The target was the HTH LytTR-type domain-containing protein from Coriobacteriales.

Target sequence: MMMSTSHLTVQRGSALVRLPLASIIYLESQHHYLVIHTPSGAFRLREKISAYAARLAGEGFTRIHRYYVVNDAWVSRRSAAAVELTTGDQLPVGRRYRL

Starting antibody Fv, with heavy (HC) and light (LC) chains each numbered sequentially: VH: QVQLVQSGAEVKKPGSSVKVSCKASGGTLINYKISWVRQAPGQGLEWMGWISFFTGGTNYAQKFQGRVIITADESSNTAYMELNSLKSEDTAVYYCAKAPDQDPGVEFFDTGLPLAIWGQGTMVTVSS VL: DIVLTQTPLSLPVSLGDQASISCRSSQSLVDSNGNTYLHWYLQKPGQSPKLLIYKASNRESGVPDRFSGSGSGTDFTLKISRVEAEDLGVYFCSQTFRYGRPTFGAGTKLELK

Predicted starting complex, target first:
Amino acid sequence: MMMSTSHLTVQRGSALVRLPLASIIYLESQHHYLVIHTPSGAFRLREKISAYAARLAGEGFTRIHRYYVVNDAWVSRRSAAAVELTTGDQLPVGRRYRL
Amino acid sequence: QVQLVQSGAEVKKPGSSVKVSCKASGGTLINYKISWVRQAPGQGLEWMGWISFFTGGTNYAQKFQGRVIITADESSNTAYMELNSLKSEDTAVYYCAKAPDQDPGVEFFDTGLPLAIWGQGTMVTVSS
Amino acid sequence: DIVLTQTPLSLPVSLGDQASISCRSSQSLVDSNGNTYLHWYLQKPGQSPKLLIYKASNRESGVPDRFSGSGSGTDFTLKISRVEAEDLGVYFCSQTFRYGRPTFGAGTKLELK
Repeated sequence: MMMSTSHLTVQRGSALVRLPLASIIYLESQHHYLVIHTPSGAFRLREKISAYAARLAGEGFTRIHRYYVVNDAWVSRRSAAAVELTTGDQLPVGRRYRL
Repeated sequence: QVQLVQSGAEVKKPGSSVKVSCKASGGTLINYKISWVRQAPGQGLEWMGWISFFTGGTNYAQKFQGRVIITADESSNTAYMELNSLKSEDTAVYYCAKAPDQDPGVEFFDTGLPLAIWGQGTMVTVSS
Repeated sequence: DIVLTQTPLSLPVSLGDQASISCRSSQSLVDSNGNTYLHWYLQKPGQSPKLLIYKASNRESGVPDRFSGSGSGTDFTLKISRVEAEDLGVYFCSQTFRYGRPTFGAGTKLELK
């Protein structure tokens, strides 16, 4: 049995917020904002998804699209064209991100 | 302050498809999901699915999985709901709806806010 | 899916009556922070649903104070202290609990005797 205590630290105004990795469902790029989805709500940051994809590499997160990074722990199904999350969300897989 | 305006009523034959449009205007579109909800005559409300308007992620109610396709066109600020293989029980008013806009400066927001902004509805009649 | 059961399905009233509508959820709608994700709508004939109460007890802007919501966990109530003609229509409860899919109750028709 493995228990993770890893966190993602993000700047929120003048404060730092520590997000448990297990609570992060997926990241979404919306125009100039990175949106981090959790069960309790979403964090909207002026950050680039590519930087966070790099920071989360090797932590069980997969870049599947220019707009999406998913937490593998929340994935229920994968296909060449889409990832389905346990939430029922269906996120497209970008052409450059297909296996 | 966002307004949702839907396309007009449609009459369809069984086995065909319908595509209803929902144009968003006004307000600030941040972390924007558009939901589709239908209501058969004299019946309750039934959530069909949503789309993340700018990024294309979807979530469909299990009952409609495989028959419904929700899409969005950012250039026209319009979402679409297409329902295929129509049957008489698909006769209903179809609504688009969204949660309230949140202040552009908000860095954390509640994704569980209710659908507060509704389109006027589109009657789709499926008759044999 | 979370099932919402409304009672009664039809509620005949006279103008000026107090009205009470119940909504029961198949599971708790309260998150770990104490937020409750149960909402109430009124739909008048020929109109789109209108949000009345959000998160169990909060009145939406412009909603008269004769409307009040209460309850927690799985049992919720909408009350109208003195029914007016403009209050007639169908009332729906709805839930938006966390990352699940939203659902609606079957509705309660508030109508004149």

All structures and effects on binding described here were predicted by computation, not measured.

## Step 1: HC Thr55Val/LC Arg98Asn

HC Thr55Val/LC Arg98Asn was examined first and diminished predicted binding, so the starting design remained the template. In CDR-H2, Thr55 had hydrogen-bonded to target Glu28 and Tyr68. Valine, similar in shape but lacking the hydroxyl, only packed against target Tyr67 and Tyr68, which may explain the decline. LC residue 98 grazed target Pro39 either way.

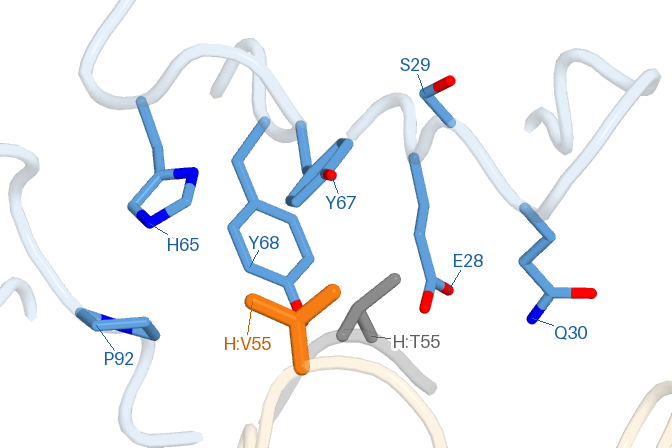
HC Thr55Val near target Glu28, Tyr67 and Tyr68, with the old side chain gray, the new one orange and target residues blue. Each close-up shows one of several predicted models, with close polar atoms joined by dashes; the text goes by what most predictions agree on, which may be fewer bonds.

## Step 2: HC Asn59Tyr/LC Tyr99Phe

With HC Asn59Tyr/LC Tyr99Phe in place, the modelled antibody engaged the target far worse than the template did. HC Tyr59 lost asparagine's hydrogen bond to the target Thr87 backbone. In CDR-L3, Tyr99 had packed against target Ile25, Pro39, Trp74 and Thr87, whereas phenylalanine retained only Pro39. Either loss could have been responsible.

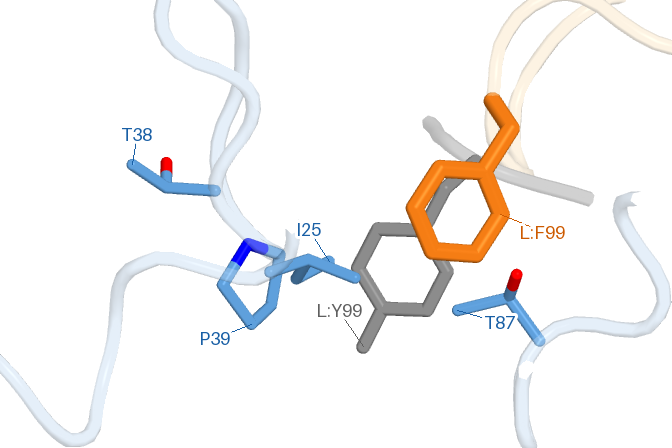
LC Tyr99Phe near target Ile25, Pro39 and Thr87, with the old binder laid onto the new pose.

## Step 3: HC Phe54Val/LC Asn33Thr

Where HC Phe54Val/LC Asn33Thr was made, predicted affinity fell steeply. Valine still lay against target His31, as the CDR-H2 phenylalanine had, and LC residue 33 lost only a glancing touch with target Ser40. An aromatic ring may cover histidine better, but the contacts did not explain so large a drop.

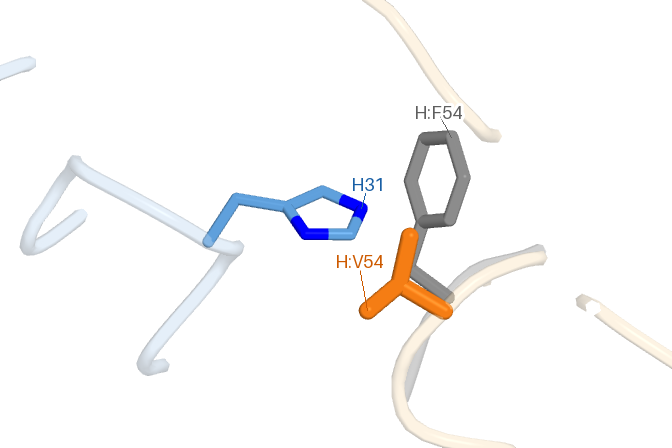
HC Phe54Val beside target His31.

## Step 4: HC Tyr32Asp/Gly105Asn

Once HC Tyr32Asp/Gly105Asn went ahead, the template was outperformed in the predictions, and this variant took its place. Residue 32 in CDR-H1 had no stable target contact before or after, and residue 105 in CDR-H3 only skimmed target Arg44 in both forms. The contacts thus left the gain unexplained.

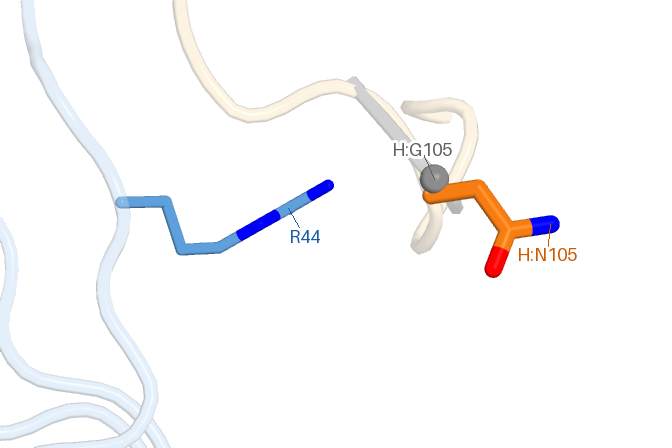
HC Gly105Asn beside target Arg44.

## Step 5: HC Phe109Trp

With HC Phe109Trp, the antibody was expected to bind about as tightly, and the template was kept. This CDR-H3 residue retained its main-chain hydrogen bond with target Ala42 and its packing against Ala42 and Arg44, but no longer lay against target Val35. The larger ring apparently fitted without adding anything useful.

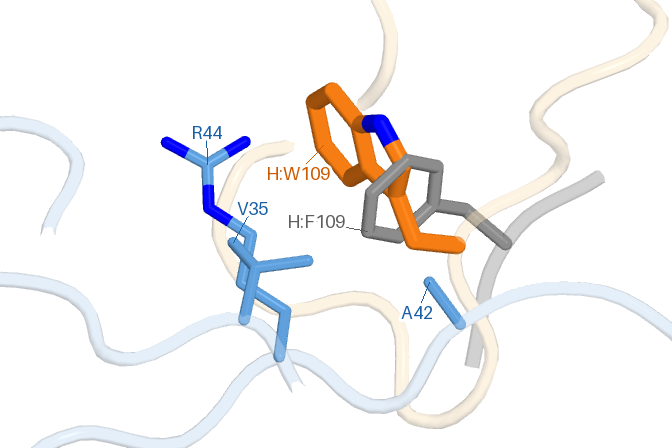
HC Phe109Trp among target Val35, Ala42 and Arg44.

## Step 6: HC Ser52Tyr/LC Asn33Tyr

In the predictions, the HC Ser52Tyr/LC Asn33Tyr variant seemed to bind much less strongly than the template. Ser52 in CDR-H2 had hydrogen-bonded to target Glu28, whereas tyrosine rested against target His37. LC residue 33 still only brushed target Ser40. Bulk at HC position 52 was a plausible cause, though it was not tested alone.

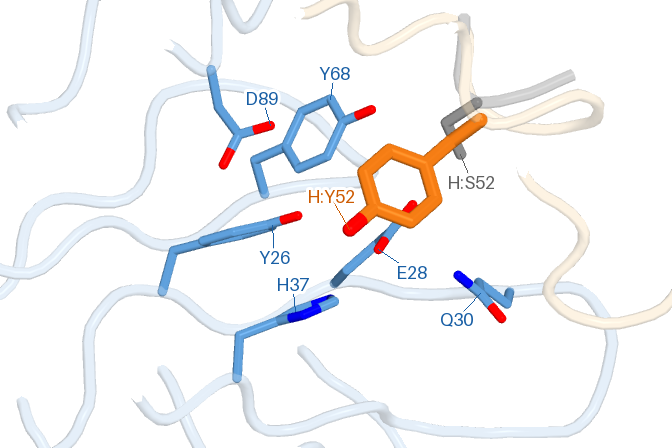
HC Ser52Tyr near target Glu28, His37 and Tyr68.

## Step 7: HC Thr55Trp/Gly57Ser

Next, HC Thr55Trp/Gly57Ser was examined, and it greatly diminished predicted binding. Tryptophan kept a hydrogen bond to target Glu28 and spread over target Ser29 and Gln30, but left Tyr68. Ser57 also lacked the backbone hydrogen bond that glycine had made to that tyrosine. The new packing apparently could not make up for losing hold of target Tyr68.

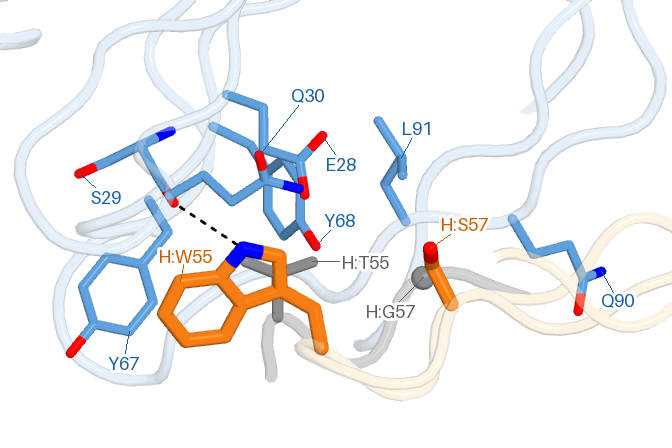
HC Thr55Trp/Gly57Ser near target Glu28, Ser29, Gln30 and Tyr68.

## Step 8: HC Ser52Ala

With HC Ser52Ala in place, the target was predicted to be engaged better, and the variant became the template. Alanine gave up serine's hydrogen bond to target Glu28 and only lightly touched Glu28 and Tyr68. Burying a hydroxyl costs its interactions with water, and this bond may not have repaid that cost. Together with step 6, this suggested that small size mattered more than polarity here.

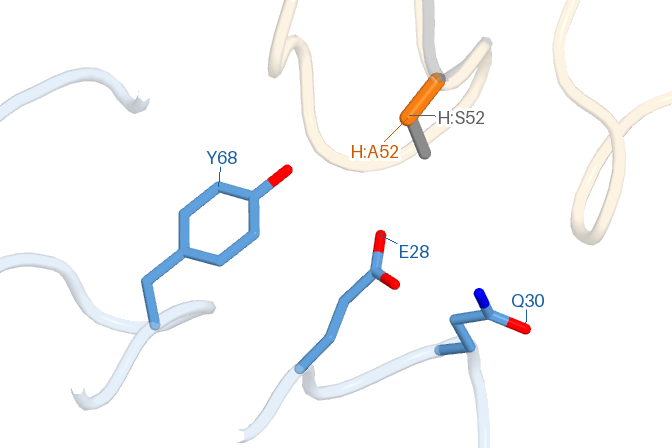
HC Ser52Ala near target Glu28, Gln30 and Tyr68.

## Step 9: LC Ser32Asn

Where LC Ser32Asn was made, computed affinity was essentially preserved, and the template stayed unchanged. The CDR-L1 serine had scarcely reached target Ser40, and asparagine found no lasting contact. This peripheral position seemed to contribute little with either side chain.

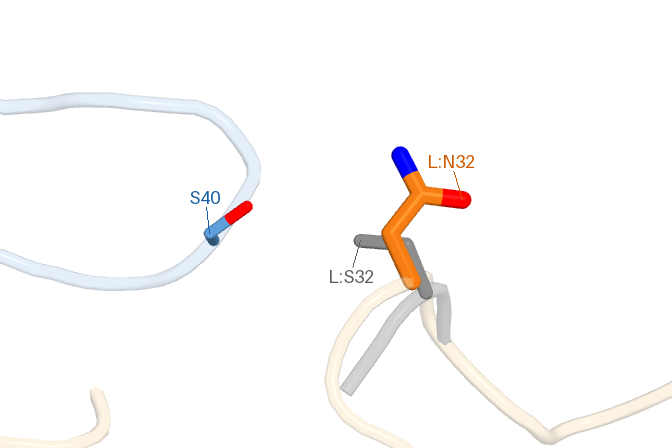
LC Ser32Asn near target Ser40.

## Step 10: HC Thr55Asp/Phe108Asn

When HC Thr55Asp/Phe108Asn went ahead, the template remained by far the better predicted binder. The variant could not be placed reliably on the target, so its contacts were unknown. Aspartate might have been repelled by target Glu28, while asparagine removed a CDR-H3 ring that had packed against target Arg12, Gly41, Ala42 and Phe43.

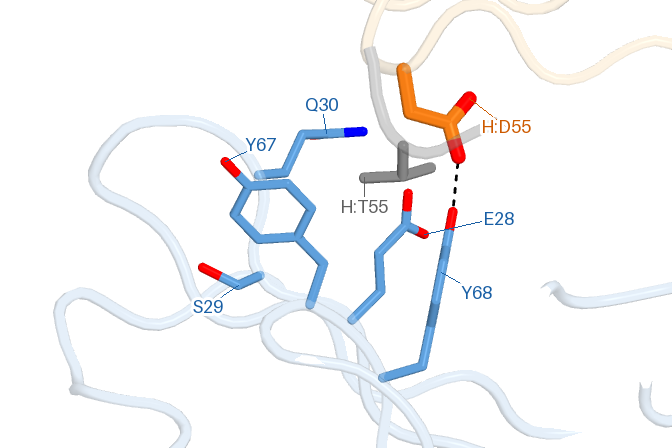
HC Thr55Asp with target Glu28, Tyr67 and Tyr68.

## Step 11: HC Ala52Trp/Thr55Trp

With HC Ala52Trp/Thr55Trp, the antibody was expected to bind far less tightly. Both tryptophans packed against target His37, and the whole antibody shifted. Residue 55 lost its hydrogen bonds to target Glu28 and Tyr68, and HC Gly57 lost its bond to Tyr68. The rings were probably too bulky for CDR-H2 to keep its seat.

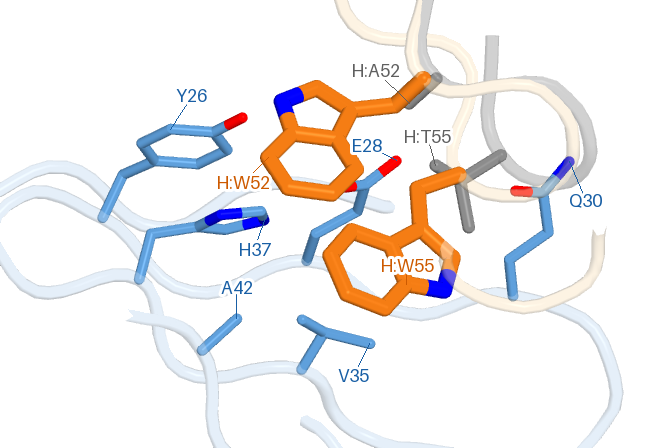
HC Ala52Trp/Thr55Trp near target Glu28, Val35 and His37, with the old binder laid onto the new pose.

## Step 12: HC Gly112Asn/LC Asp31Asn

The HC Gly112Asn/LC Asp31Asn variant seemed, as modelled, to bind more strongly, and it became the template. HC residue 112 had no stable contact in either form. In CDR-L1, however, Asn31 hydrogen-bonded to the target Pro39 backbone, where aspartate had made no steady contact. An amide can donate to a backbone carbonyl, which a carboxylate cannot. LC Asn33 also settled against target Ser40, and HC Thr111 against Ala42. These contacts may explain the gain, though neither replacement was tested alone.

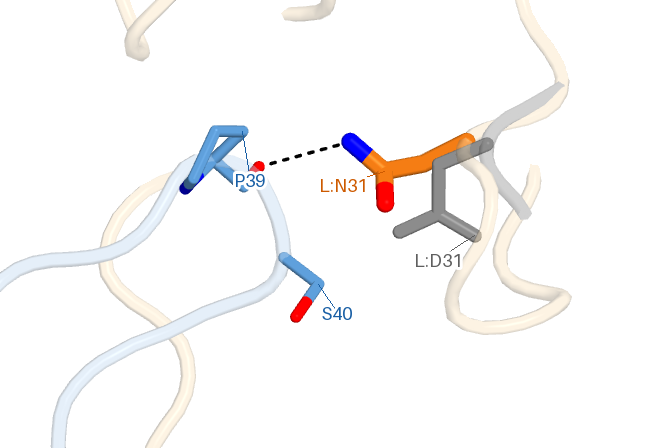
LC Asp31Asn beside target Pro39 and Ser40.

## Step 13: HC Gly57Val/Asp103Tyr

Here HC Gly57Val/Asp103Tyr was examined, and predicted binding was sharply reduced. Valine packed against target Tyr68, Asp89 and Leu91 but forfeited glycine's backbone hydrogen bond to Tyr68. In CDR-H3, Tyr103 made no stable contact, and the backbone bonds from HC residues 103 and 106 to target Arg44 disappeared. Either loop may have been pushed out of its preferred shape.

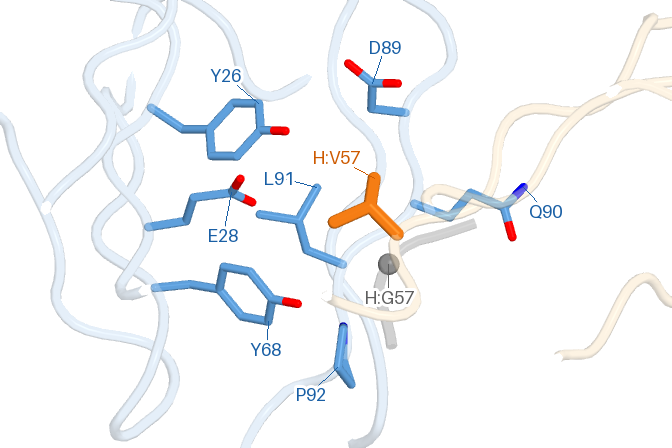
HC Gly57Val near target Tyr68, Asp89 and Leu91.

## Step 14: HC Thr58Leu/Thr111Ser

With HC Thr58Leu/Thr111Ser in place, predicted engagement of the target was about as good as before, and the template was retained. Residue 58 kept its hydrogen bond with target Gln90, presumably because that bond joined the two backbones and needed no particular side chain. Ser111 loosened threonine's packing against target Ala42 at no evident net cost.

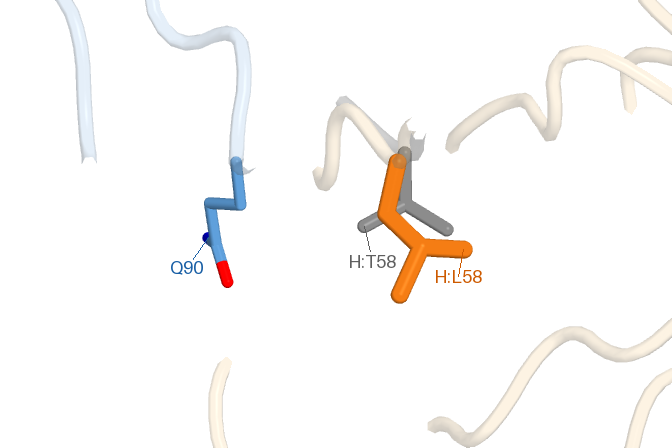
HC Thr58Leu beside target Gln90.

## Step 15: HC Gly57Glu/Phe108Asp

Where HC Gly57Glu/Phe108Asp was made, predicted affinity dropped heavily, and no trustworthy binding arrangement emerged. The template's Gly57 had bonded to target Tyr68, and its Phe108 had covered target Arg12 and Gly41 to Phe43. As in step 10, losing that ring coincided with an uncertain complex, although a carboxylate near target Asp89 could also have hurt.

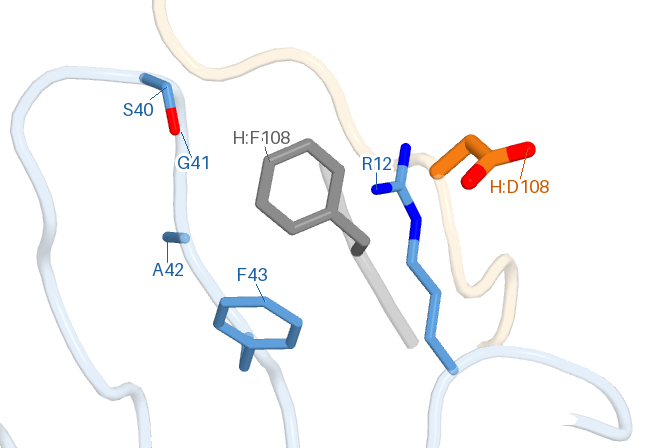
HC Phe108Asp near target Arg12, Gly41, Ala42 and Phe43, with the variant laid onto the earlier design's pose.

## Step 16: HC Asn31Leu/Phe109Ile

When HC Asn31Leu/Phe109Ile went ahead, the template was roughly matched in predicted binding and was kept. Leu31 in CDR-H1 packed against target Gln30, which asparagine had only grazed. Ile109, like the earlier tryptophan, lost target Val35 but kept the backbone bond with Ala42 and the packing against Ala42 and Arg44. An aromatic ring appeared dispensable here, unless leucine masked a loss.

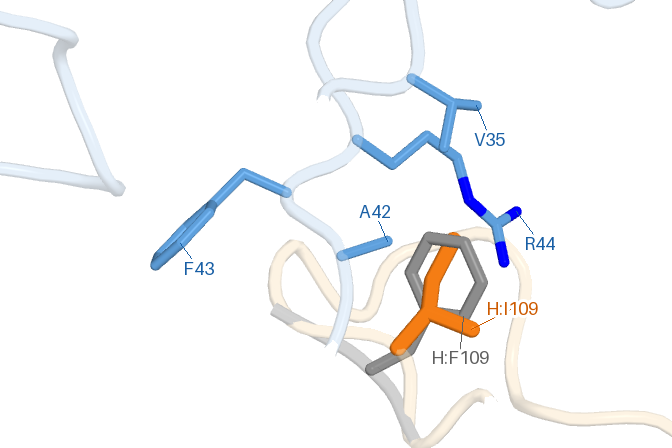
HC Phe109Ile among target Val35, Ala42 and Arg44.

## What the predictions favored

The best design came from step 12 and carried HC Tyr32Asp/Ser52Ala/Gly105Asn/Gly112Asn and LC Asp31Asn. It was predicted to bind far better than the starting antibody, with a confidently modelled interface.

Final sequence: VH: QVQLVQSGAEVKKPGSSVKVSCKASGGTLINDKISWVRQAPGQGLEWMGWIAFFTGGTNYAQKFQGRVIITADESSNTAYMELNSLKSEDTAVYYCAKAPDQDPNVEFFDTNLPLAIWGQGTMVTVSS VL: DIVLTQTPLSLPVSLGDQASISCRSSQSLVNSNGNTYLHWYLQKPGQSPKLLIYKASNRESGVPDRFSGSGSGTDFTLKISRVEAEDLGVYFCSQTFRYGRPTFGAGTKLELK

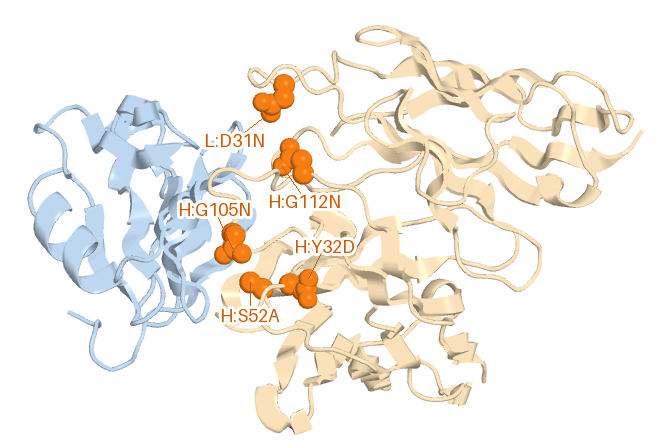
The final complex, with the target pale blue, the binder pale orange and side chains that differ from the start as orange spheres.

The predictions favored a CDR-H3 that paired its backbone with target Ala42 and Arg44, with an aromatic ring at HC 108 and a hydrophobic side chain, of varying size, at HC 109. Around target Glu28 and Tyr68, they favored a compact CDR-H2: alanine at 52, threonine with its hydroxyl at 55 and glycine at 57. The best design also kept HC Phe54 against target His31 and HC Asn59 bonded to target Thr87 and Asp89. Around target Pro39, the preferred arrangement had a neutral hydrogen-bond donor at LC 31 and tyrosine at LC 99.

The changes to avoid were bulk at HC 52 or 55, loss of the HC 55 hydroxyl, any of the tested side chains at HC 57, and small polar residues at HC 108. These warnings all came from paired replacements, so they were less certain than the predicted benefit of alanine at HC 52, which was tested alone.